# Reading the interface of a minibinder for an EthD family reductase

The target is an EthD family reductase from a Syntrophomonadaceae bacterium, or possibly one domain of it: MVKIGSFYPNGEGATFDMKYYCEVYVPLLREWFGEALKKVVVDQGIYGGEPDAPPFFRAMGQFYFDTEEEGVSAYFSNLSKMAVERPNFTNITPIIQISQVIVEE

The starting binder has 82 residues: GKVDKVLEILEEIVDYVDSMDDEEFKEMIDELLEEMEESGADEEEAEEFVEELEEMLEETDNKILKSMKYEIRIVIYYLARQ

Predicted structure:
Amino acid sequence: MVKIGSFYPNGEGATFDMKYYCEVYVPLLREWFGEALKKVVVDQGIYGGEPDAPPFFRAMGQFYFDTEEEGVSAYFSNLSKMAVERPNFTNITPIIQISQVIVEE
Amino acid sequence: GKVDKVLEILEEIVDYVDSMDDEEFKEMIDELLEEMEESGADEEEAEEFVEELEEMLEETDNKILKSMKYEIRIVIYYLARQ
């Protein structure tokens, strides 16, 4: 199982509309990716390395696929559609990482 | 080289992105991705493309295009490993 992670760094002036992301964007991703998308986890940052510091990431979207090929194909075949939707929920450039899932319980 | 046509498409996008509507932008990005897939670039050529991509993205103020930086990089490197 492979994960494509979108990580939205926190910073001055950073905005993220979690309601739109979960209620509009994620359902669009489910439609576009179809059966290739096996699982979605969305995280809202609480805090990071220091007690009173804001989180390093405002939000994270984690999208799970059976294989790297299926995940990359689904994600990048729909990249243009995702890109035009991005301003509707954030002004943050996401950091993207493809990861192998080693343990899932 | 093998990424010259990919870079030509990217340059056209950068030059005209602020006058594109959403449909035109999606079409040009889809064309870019298709050309990247057809390029047959190896890892060295992918690195050449990434260096030019970073430079071109610094020249535009278009936030949608700049927000795709890591996604475009991952695509070309993924394809080069195939």
């Amino acid at each position: 199982m492979v994960k494509i992670g979108s990580f939205y760094p926190n910073g001055e002036g950073a905005t993220f509309d979690m309601k739109y992301y979960c209620e509009v964007y994620v359902p669009l991703l489910r439609e576009w990716f179809g059966e290739a998308l096996k699982k979605v986890v969305v995280d809202q940052g609480i805090y990071g390395g220091e007690p009173d510091a804001p989180p390093f990431f405002r939000a994270m979207g984690q999208f799970y696929f059976d294989t790297e090929e299926e995940g990359v194909s689904a994600y990048f075949s729909n990249l243009s559609k995702m890109a035009v939707e991005r301003p509707n929920f954030t002004n943050i450039t996401p950091i993207i990482q493809i990861s192998q899932v080693i343990v899932e319980e | 080289g093998k990424v010259d046509k990919v870079l030509e498409i990217l340059e056209e996008i950068v030059d005209y992105v602020d006058s594109m509507d959403d449909e035109e932008f999606k079409e040009m990005i889809d064309e870019l991705l298709e050309e990247m897939e057809e390029s047959g670039a190896d890892e060295e050529e992918a690195e050449e493309f990434v260096e030019e991509l970073e430079e071109m993205l610094e020249e535009t103020d278009n936030k949608i295009l700049k927000s795709m930086k890591y996604e475009i990089r991952i695509v070309i490197y993924y394809l080069a490993r195939q």

The site combines a helical stretch of the target, from Glu68 to Pro87, with the loop that follows and a strand carrying Ile95, Ile96 and Ile98. The binder's helix 2 lies over target Ser80 and Val84, while its helix 4 runs along both the helical surface and the strand.

Structures and outcomes here are computed rather than measured, with each effect coming from a comparison of how favorably predicted interfaces are rated. Every mutation is in the binder, and each mutant is built from and compared with the current lead, initially the starting design.

## The two contact helices

Problem: What happens when helix 4 exchanges two charged residues for nonpolar ones, through Glu71Ile and Arg81Ala?

Solution: The mutant comes out far behind in the prediction. Binder Glu71 normally forms a salt bridge with target Arg86 and rests against Tyr75, Leu79 and Ile96, while binder Arg81 pairs with target Glu68. The mutant cannot be placed reliably on the target. Lost charge pairing is a plausible cause, but either mutation could be responsible.

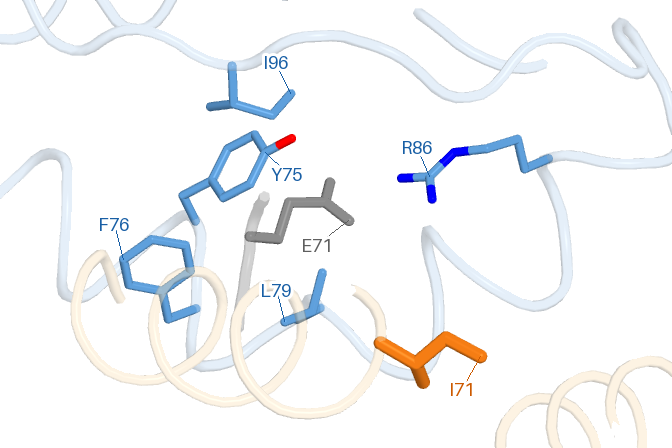
Glu71Ile laid onto the earlier pose, with the old side chain gray, the new one orange, and target Tyr75, Phe76, Leu79, Arg86 and Ile96 blue. In every panel, a dashed line is a polar contact in that particular model; a bond that most other predictions lack is treated as absent in the text.

Problem: How does Lys26Met, in helix 2, fare?

Solution: The predicted effect is strongly negative. The lysine lies across target Ser80, Lys81 and Val84, whereas the methionine mutant has no dependable docking arrangement. Methionine is similarly long but uncharged, so a polar tip may matter here.

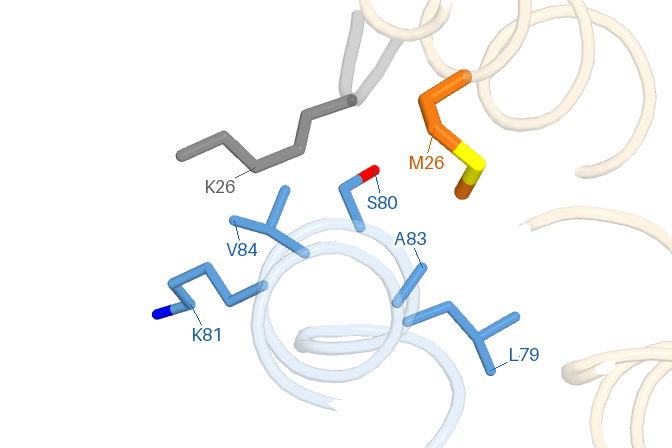
Lys26Met beside target Leu79, Ser80, Lys81, Ala83 and Val84.

Problem: What do two tryptophans, Ser67Trp and Tyr70Trp, do for helix 4?

Solution: They put the mutant far behind in the prediction. Binder Ser67 hydrogen-bonds to target Arg86; its replacement touches Ala83, Arg86, Thr93 and Pro94 but lacks that bonding. Binder Tyr70 rests on target Ile95 and Ile96, while Trp70 only grazes Pro94. The added bulk seems a poor exchange for polar and strand contacts.

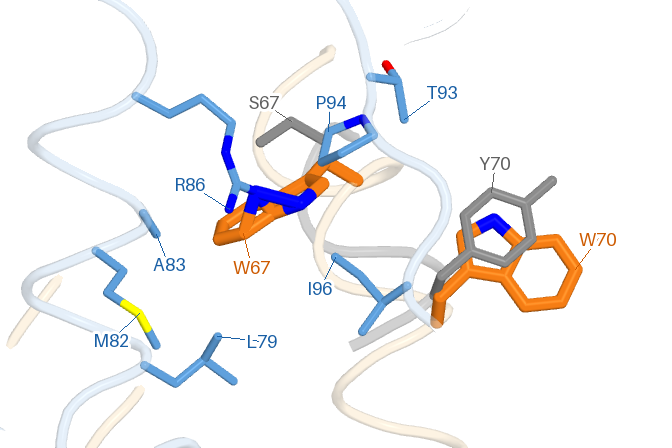
Ser67Trp and Tyr70Trp among target residues including Ala83, Arg86, Thr93, Pro94 and Ile96.

## The hydrophobic centre and its borders

Problem: What follows from Phe25His in helix 2 together with Ile74Glu in helix 4?

Solution: A large negative effect is predicted. Binder Phe25 originally meets target Val84, and binder Ile74 meets target Ile96 and Ile98; after the changes, the binder's placement is uncertain. Both mutations bring polar groups to nonpolar surfaces, where shedding water is probably costly, though their shares cannot be separated.

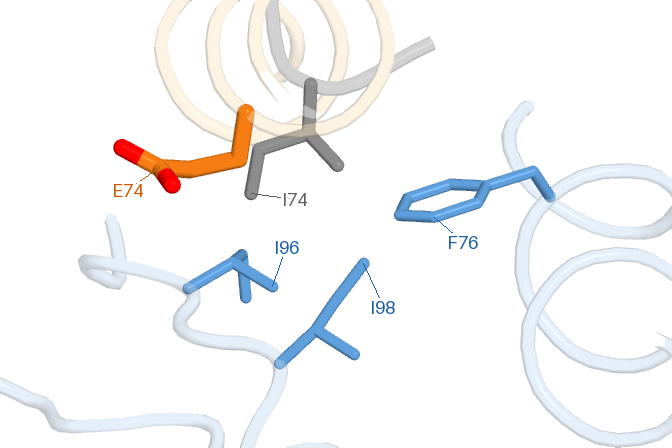
Ile74Glu with target Phe76, Ile96 and Ile98.

Problem: How does the same helix 4 position respond to Ile74Leu alone?

Solution: This mutant comes out ahead in the prediction and becomes the current lead. Leucine keeps target Ile96 and Ile98 and also reaches Phe76. Elsewhere, binder Tyr78 gains target Phe76, while binder Tyr70 and Glu71 lose target Ile96 and Tyr75, respectively. Moving the side chain's branch farther from the backbone may help it span the target's helix and strand.

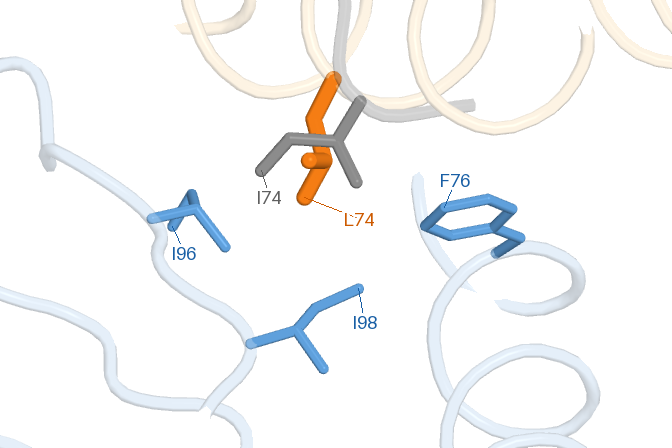
Ile74Leu with target Phe76, Ile96 and Ile98.

Problem: With Leu74 carried forward, what does Met68Leu do in helix 4?

Solution: Its predicted effect is negative. Both side chains touch target Leu79 and Ala83, and binder Glu71 even regains target Tyr75, so the contacts do not explain the decline. Flexible, unbranched methionine may simply fit this surface more closely.

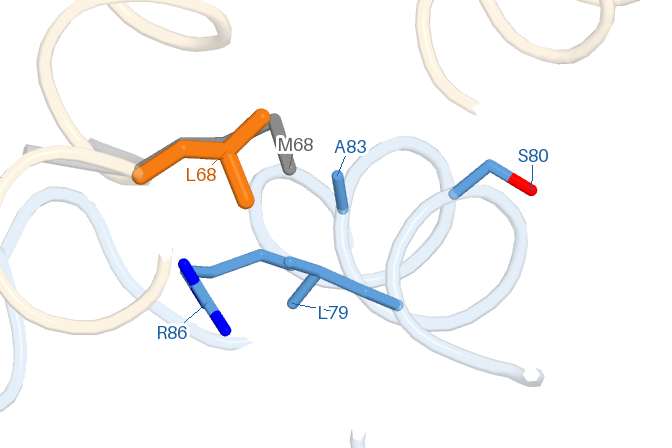
Met68Leu near target Leu79, Ser80, Ala83 and Arg86.

Problem: Where do Lys26Trp in helix 2 and Tyr78Asn in helix 4 leave the design?

Solution: It falls far behind in the prediction, with no trustworthy placement. In the current lead, Lys26 meets target Ser80, Lys81 and Val84, and Tyr78 hydrogen-bonds to target Glu68 while covering Val72, Phe76 and Ile98. Asparagine is probably too small to cover that patch, but replacing the lysine could also account for the result.

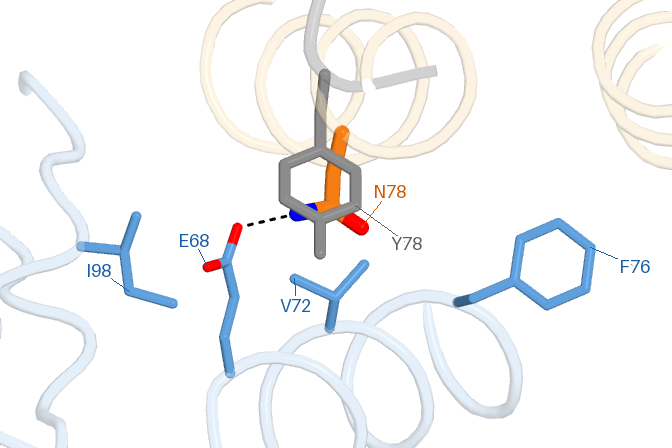
Tyr78Asn facing target Glu68, Val72, Phe76 and Ile98.

Problem: What about a neutral, polar side chain in helix 2, with Lys26Gln?

Solution: The mutant comes out behind in the prediction. Glutamine retains target Ser80 and Val84 but loses Lys81, while binder Glu71 picks up target Tyr75. The setback is smaller than methionine's, suggesting that polarity partly substitutes for lysine. No salt bridge is seen that would explain a need for positive charge.

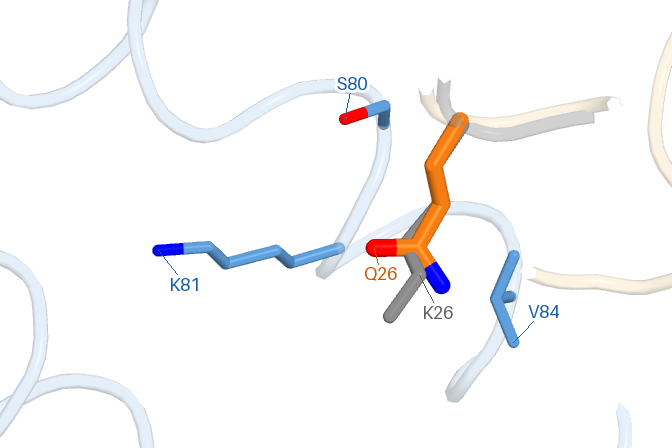
Lys26Gln beside target Ser80, Lys81 and Val84.

Problem: What is the effect of shortening an acid in helix 4, through Glu71Asp?

Solution: The prediction is essentially unchanged, and Glu71 stays. Aspartate preserves the salt bridge to target Arg86 and contact with Leu79, and trades contact with Ile96 for a hydrogen bond to Tyr75. Charge appears to matter more than exact length.

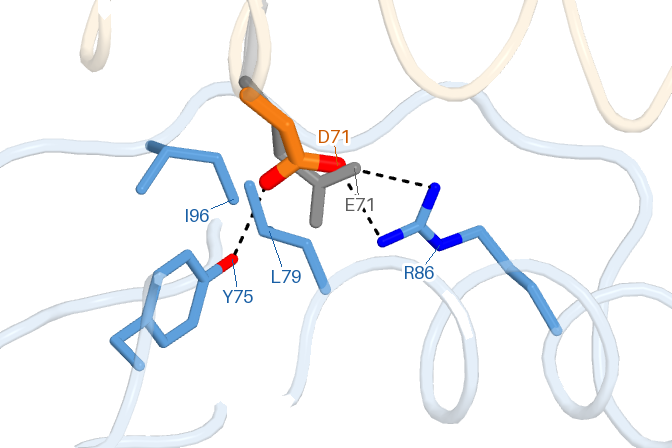
Glu71Asp among target Tyr75, Leu79, Arg86 and Ile96.

Problem: How do Ile64Val and Met68Leu perform together in helix 4?

Solution: The pair has a negative predicted effect. Binder position 64 still touches target Ala83 and Pro87, position 68 still touches Leu79 and Ala83, and binder Glu71 gains target Tyr75, so the contacts offer little explanation. Met68Leu is unfavorable alone, and the smaller valine does not rescue it.

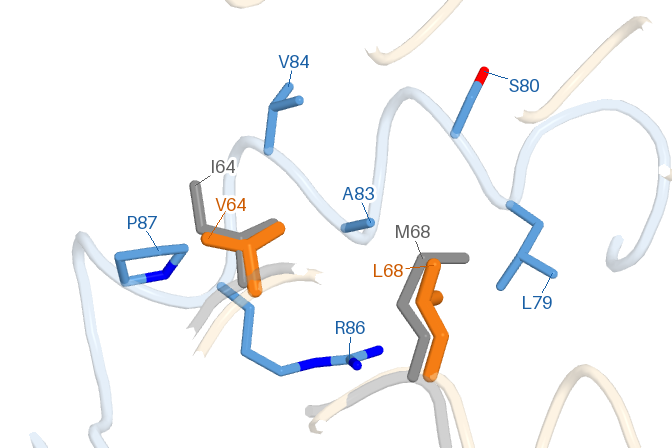
Ile64Val and Met68Leu along target Leu79, Ser80, Ala83, Val84, Arg86 and Pro87.

Problem: Suppose helix 4 becomes more hydrophobic, with Glu71Leu and Tyr78Phe. What happens?

Solution: The mutant lands far behind in the prediction, and its position on the target is unresolved. Leucine cannot reproduce the glutamate's salt bridge with target Arg86, and phenylalanine lacks the hydroxyl for bonding to target Glu68. Either polar loss may contribute.

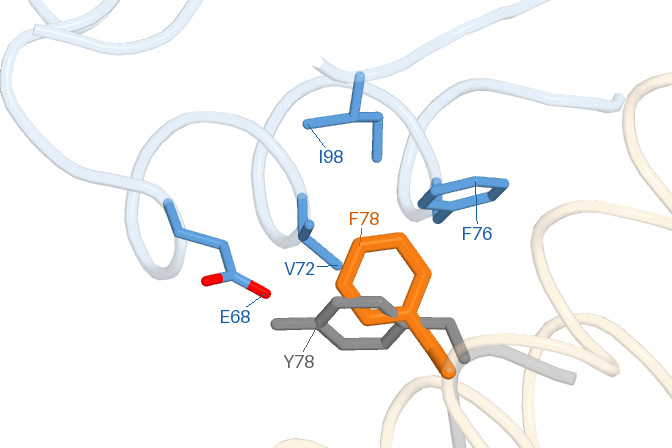
Tyr78Phe facing target Glu68, Val72, Phe76 and Ile98.

Problem: What comes of Ser67Gln and Glu71Val, one turn apart in helix 4?

Solution: The predicted effect is sharply negative. The original serine hydrogen-bonds to target Arg86 and the glutamate balances its charge; the mutant yields no convincing complex. Every nonpolar replacement of binder Glu71 accompanies this result, which suggests the acid matters, although none is tested alone.

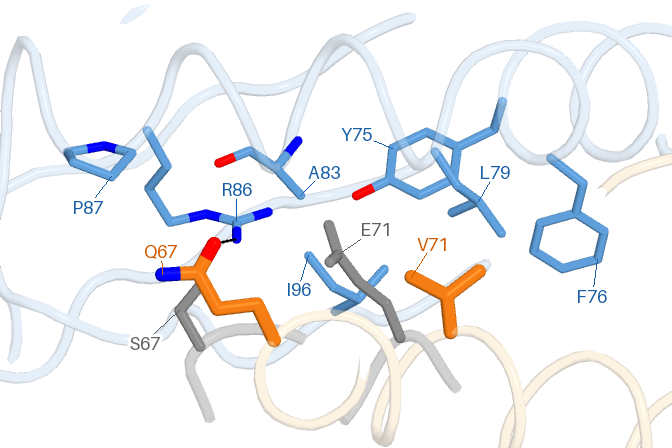
Ser67Gln and Glu71Val near target residues including Tyr75, Leu79, Arg86 and Ile96.

## The flanks of the site: target Ser80, Val72 and the loop

Problem: How does the interface respond to Asp30Tyr in helix 2?

Solution: This mutant comes out far behind in the prediction. Aspartate hydrogen-bonds to target Ser80, but tyrosine finds no lasting partner. The binder shifts: its Asp22 and Phe25 leave target Val84 and its Lys26 leaves Ser80, while its Ile9, Ile13 and Tyr16 meet target Phe76, Leu79 and Ser80, respectively. The short acid may help hold helix 2 in register.

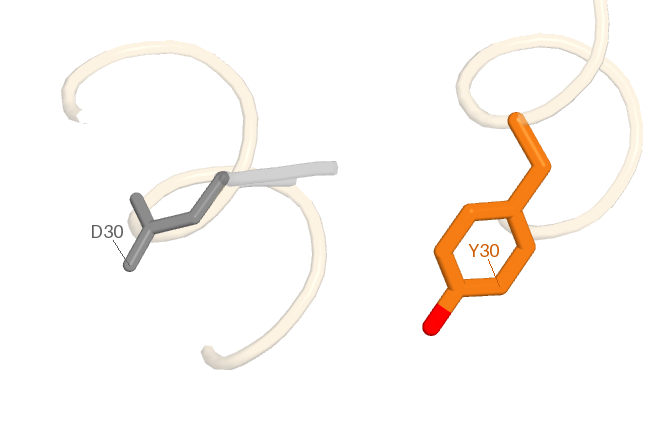
Asp30Tyr, with the earlier binder laid onto the mutant's pose.

Problem: What do two phenylalanines, Lys63Phe and Val75Phe, do for helix 4?

Solution: The predicted effect is positive, and both join Leu74 in the current lead. Binder Lys63 has no consistent partner, whereas Phe63 lies against target Arg86, Pro87, Thr90, Asn91 and Ile92. Binder Phe75 keeps the valine's contact with target Phe76 and adds Val72. Binder Ile64 and Glu71 gain target Val84 and Tyr75, respectively, though binder Tyr78 loses Phe76. The rings plausibly cover unused surface, but neither can be credited separately.

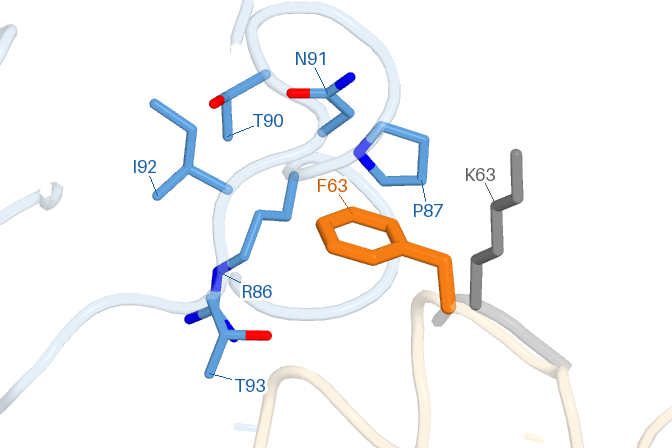
Lys63Phe beside target Arg86, Pro87, Thr90, Asn91, Ile92 and Thr93.

Problem: What does a larger ring facing the target's loop, Phe63Trp, bring?

Solution: The mutant comes out about level in the prediction, so Phe63 remains. Tryptophan touches the same target residues, while binder Ile64 loses target Val84. The loop apparently accommodates either aromatic ring without rewarding extra size.

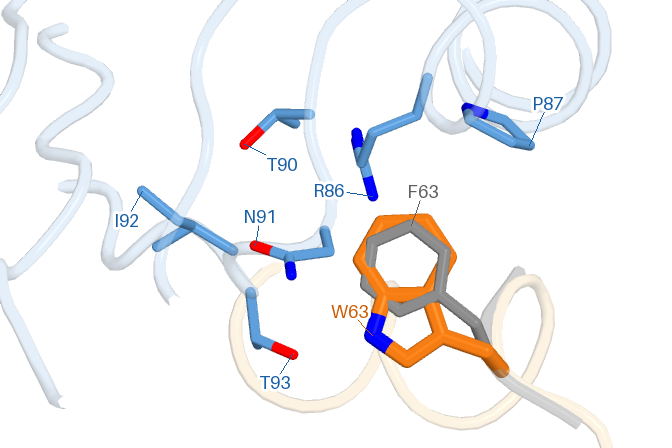
Phe63Trp beside target Arg86, Pro87, Thr90, Asn91, Ile92 and Thr93.

## The target surface from Leu79 to Val84

Problem: How does Phe25Met in helix 2 compare with the current lead?

Solution: The predicted effect is roughly neutral, and Phe25 is retained. Both side chains rest on target Val84, suggesting that this contact calls for nonpolar surface and does not need a ring.

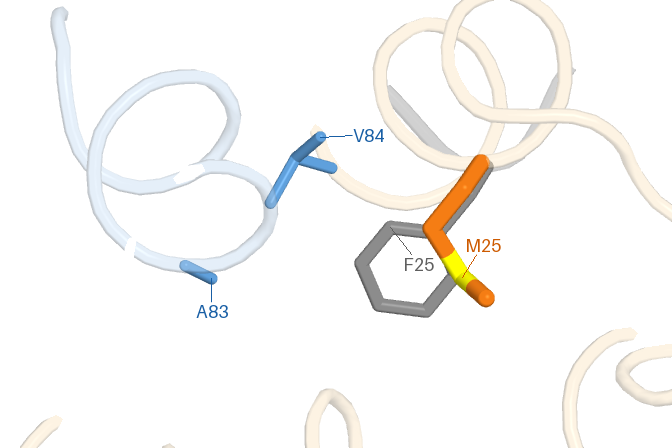
Phe25Met next to target Ala83 and Val84.

Problem: What happens with Ile29Ala and Leu33Ile, on the same face of helix 2?

Solution: The mutant drops far behind in the prediction. The original residues touch target Ser80 and Leu79, respectively, and neither replacement keeps a stable contact. Binder Asp22 and Phe25 also lose target Val84, and Lys26 loses Ser80, although binder Tyr16 and Ser67 gain packing against target Val84 and Arg86. Shrinking one side chain and reshaping the other may unseat the helix.

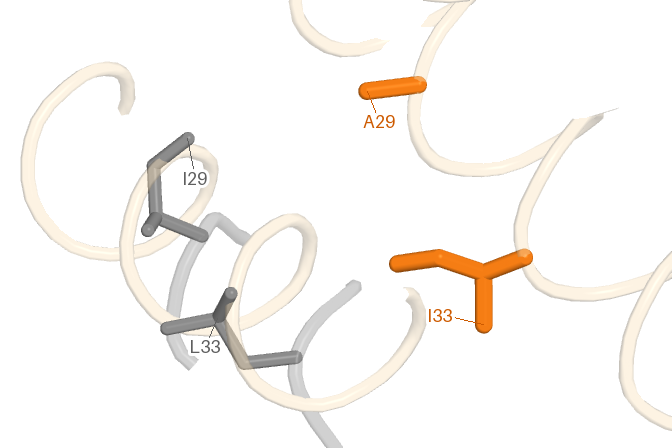
Ile29Ala and Leu33Ile, with the earlier binder laid onto the mutant's pose.

Problem: What is the result of Asp30Thr in helix 2 with Lys66Gln in helix 4?

Solution: A strongly negative effect is predicted. Threonine loses the hydrogen bond to target Ser80, and binder Asp22, Phe25 and Lys26 again give up contacts. Binder position 66 only brushes target Thr93 either way. The resemblance to Asp30Tyr points toward position 30, though this pair does not isolate it.

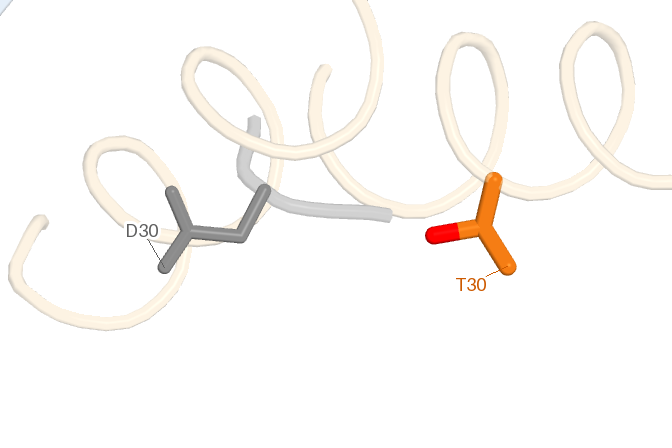
Asp30Thr, with the earlier binder laid onto the mutant's pose.

Problem: How do Asp30Glu in helix 2 and Met68Lys in helix 4 fare together?

Solution: They come out far behind in the prediction, without a reliable bound arrangement. Glutamate keeps the charge but may overreach target Ser80, while lysine brings a charge to where methionine meets the target's nonpolar Leu79 and Ala83. Either could be disruptive.

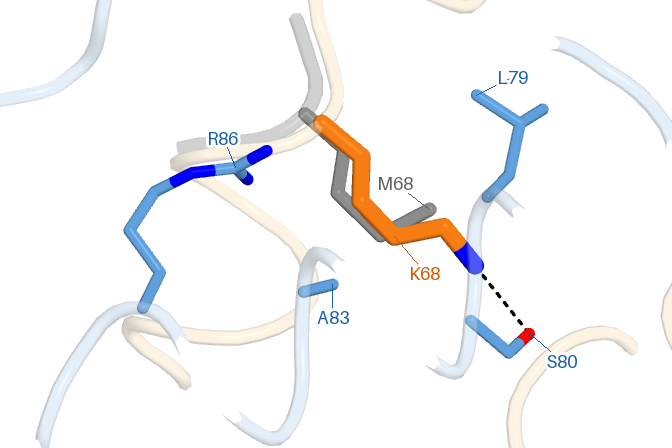
Met68Lys near target Leu79, Ser80, Ala83 and Arg86.

## The whole interface

The best design carries Lys63Phe, Ile74Leu and Val75Phe. It comes out far ahead of the start in the prediction, and its interface is modelled with confidence.

Its sequence is: GKVDKVLEILEEIVDYVDSMDDEEFKEMIDELLEEMEESGADEEEAEEFVEELEEMLEETDNFILKSMKYEIRLFIYYLARQ

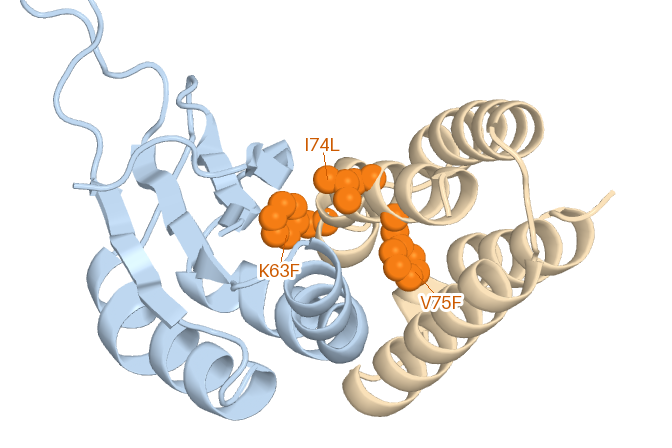
The final complex, with the target pale blue, the binder pale orange and the side chains that differ from the start as orange spheres.

On binder helix 4, the predictions favor broad hydrophobic coverage: leucine at 74 between target Phe76 and the strand, and, tested together, phenylalanines at 63 against the loop and at 75 over target Val72 and Phe76. Tryptophan serves about equally at 63, and methionine is preferred to leucine at 68. Polar partners appear to matter as well, with binder Ser67 and an acid of either length at 71 engaging target Arg86. Binder Tyr70 and Tyr78 seem worth keeping, though that evidence comes from paired mutations.

On binder helix 2, the predictions favor Lys26 and Asp30 by target Ser80, supported by Ile29 and Leu33, with phenylalanine or methionine at 25 against target Val84. They argue against putting charges on the hydrophobic patches, removing the polar partners of target Arg86, or disturbing the side chains that appear to seat helix 2.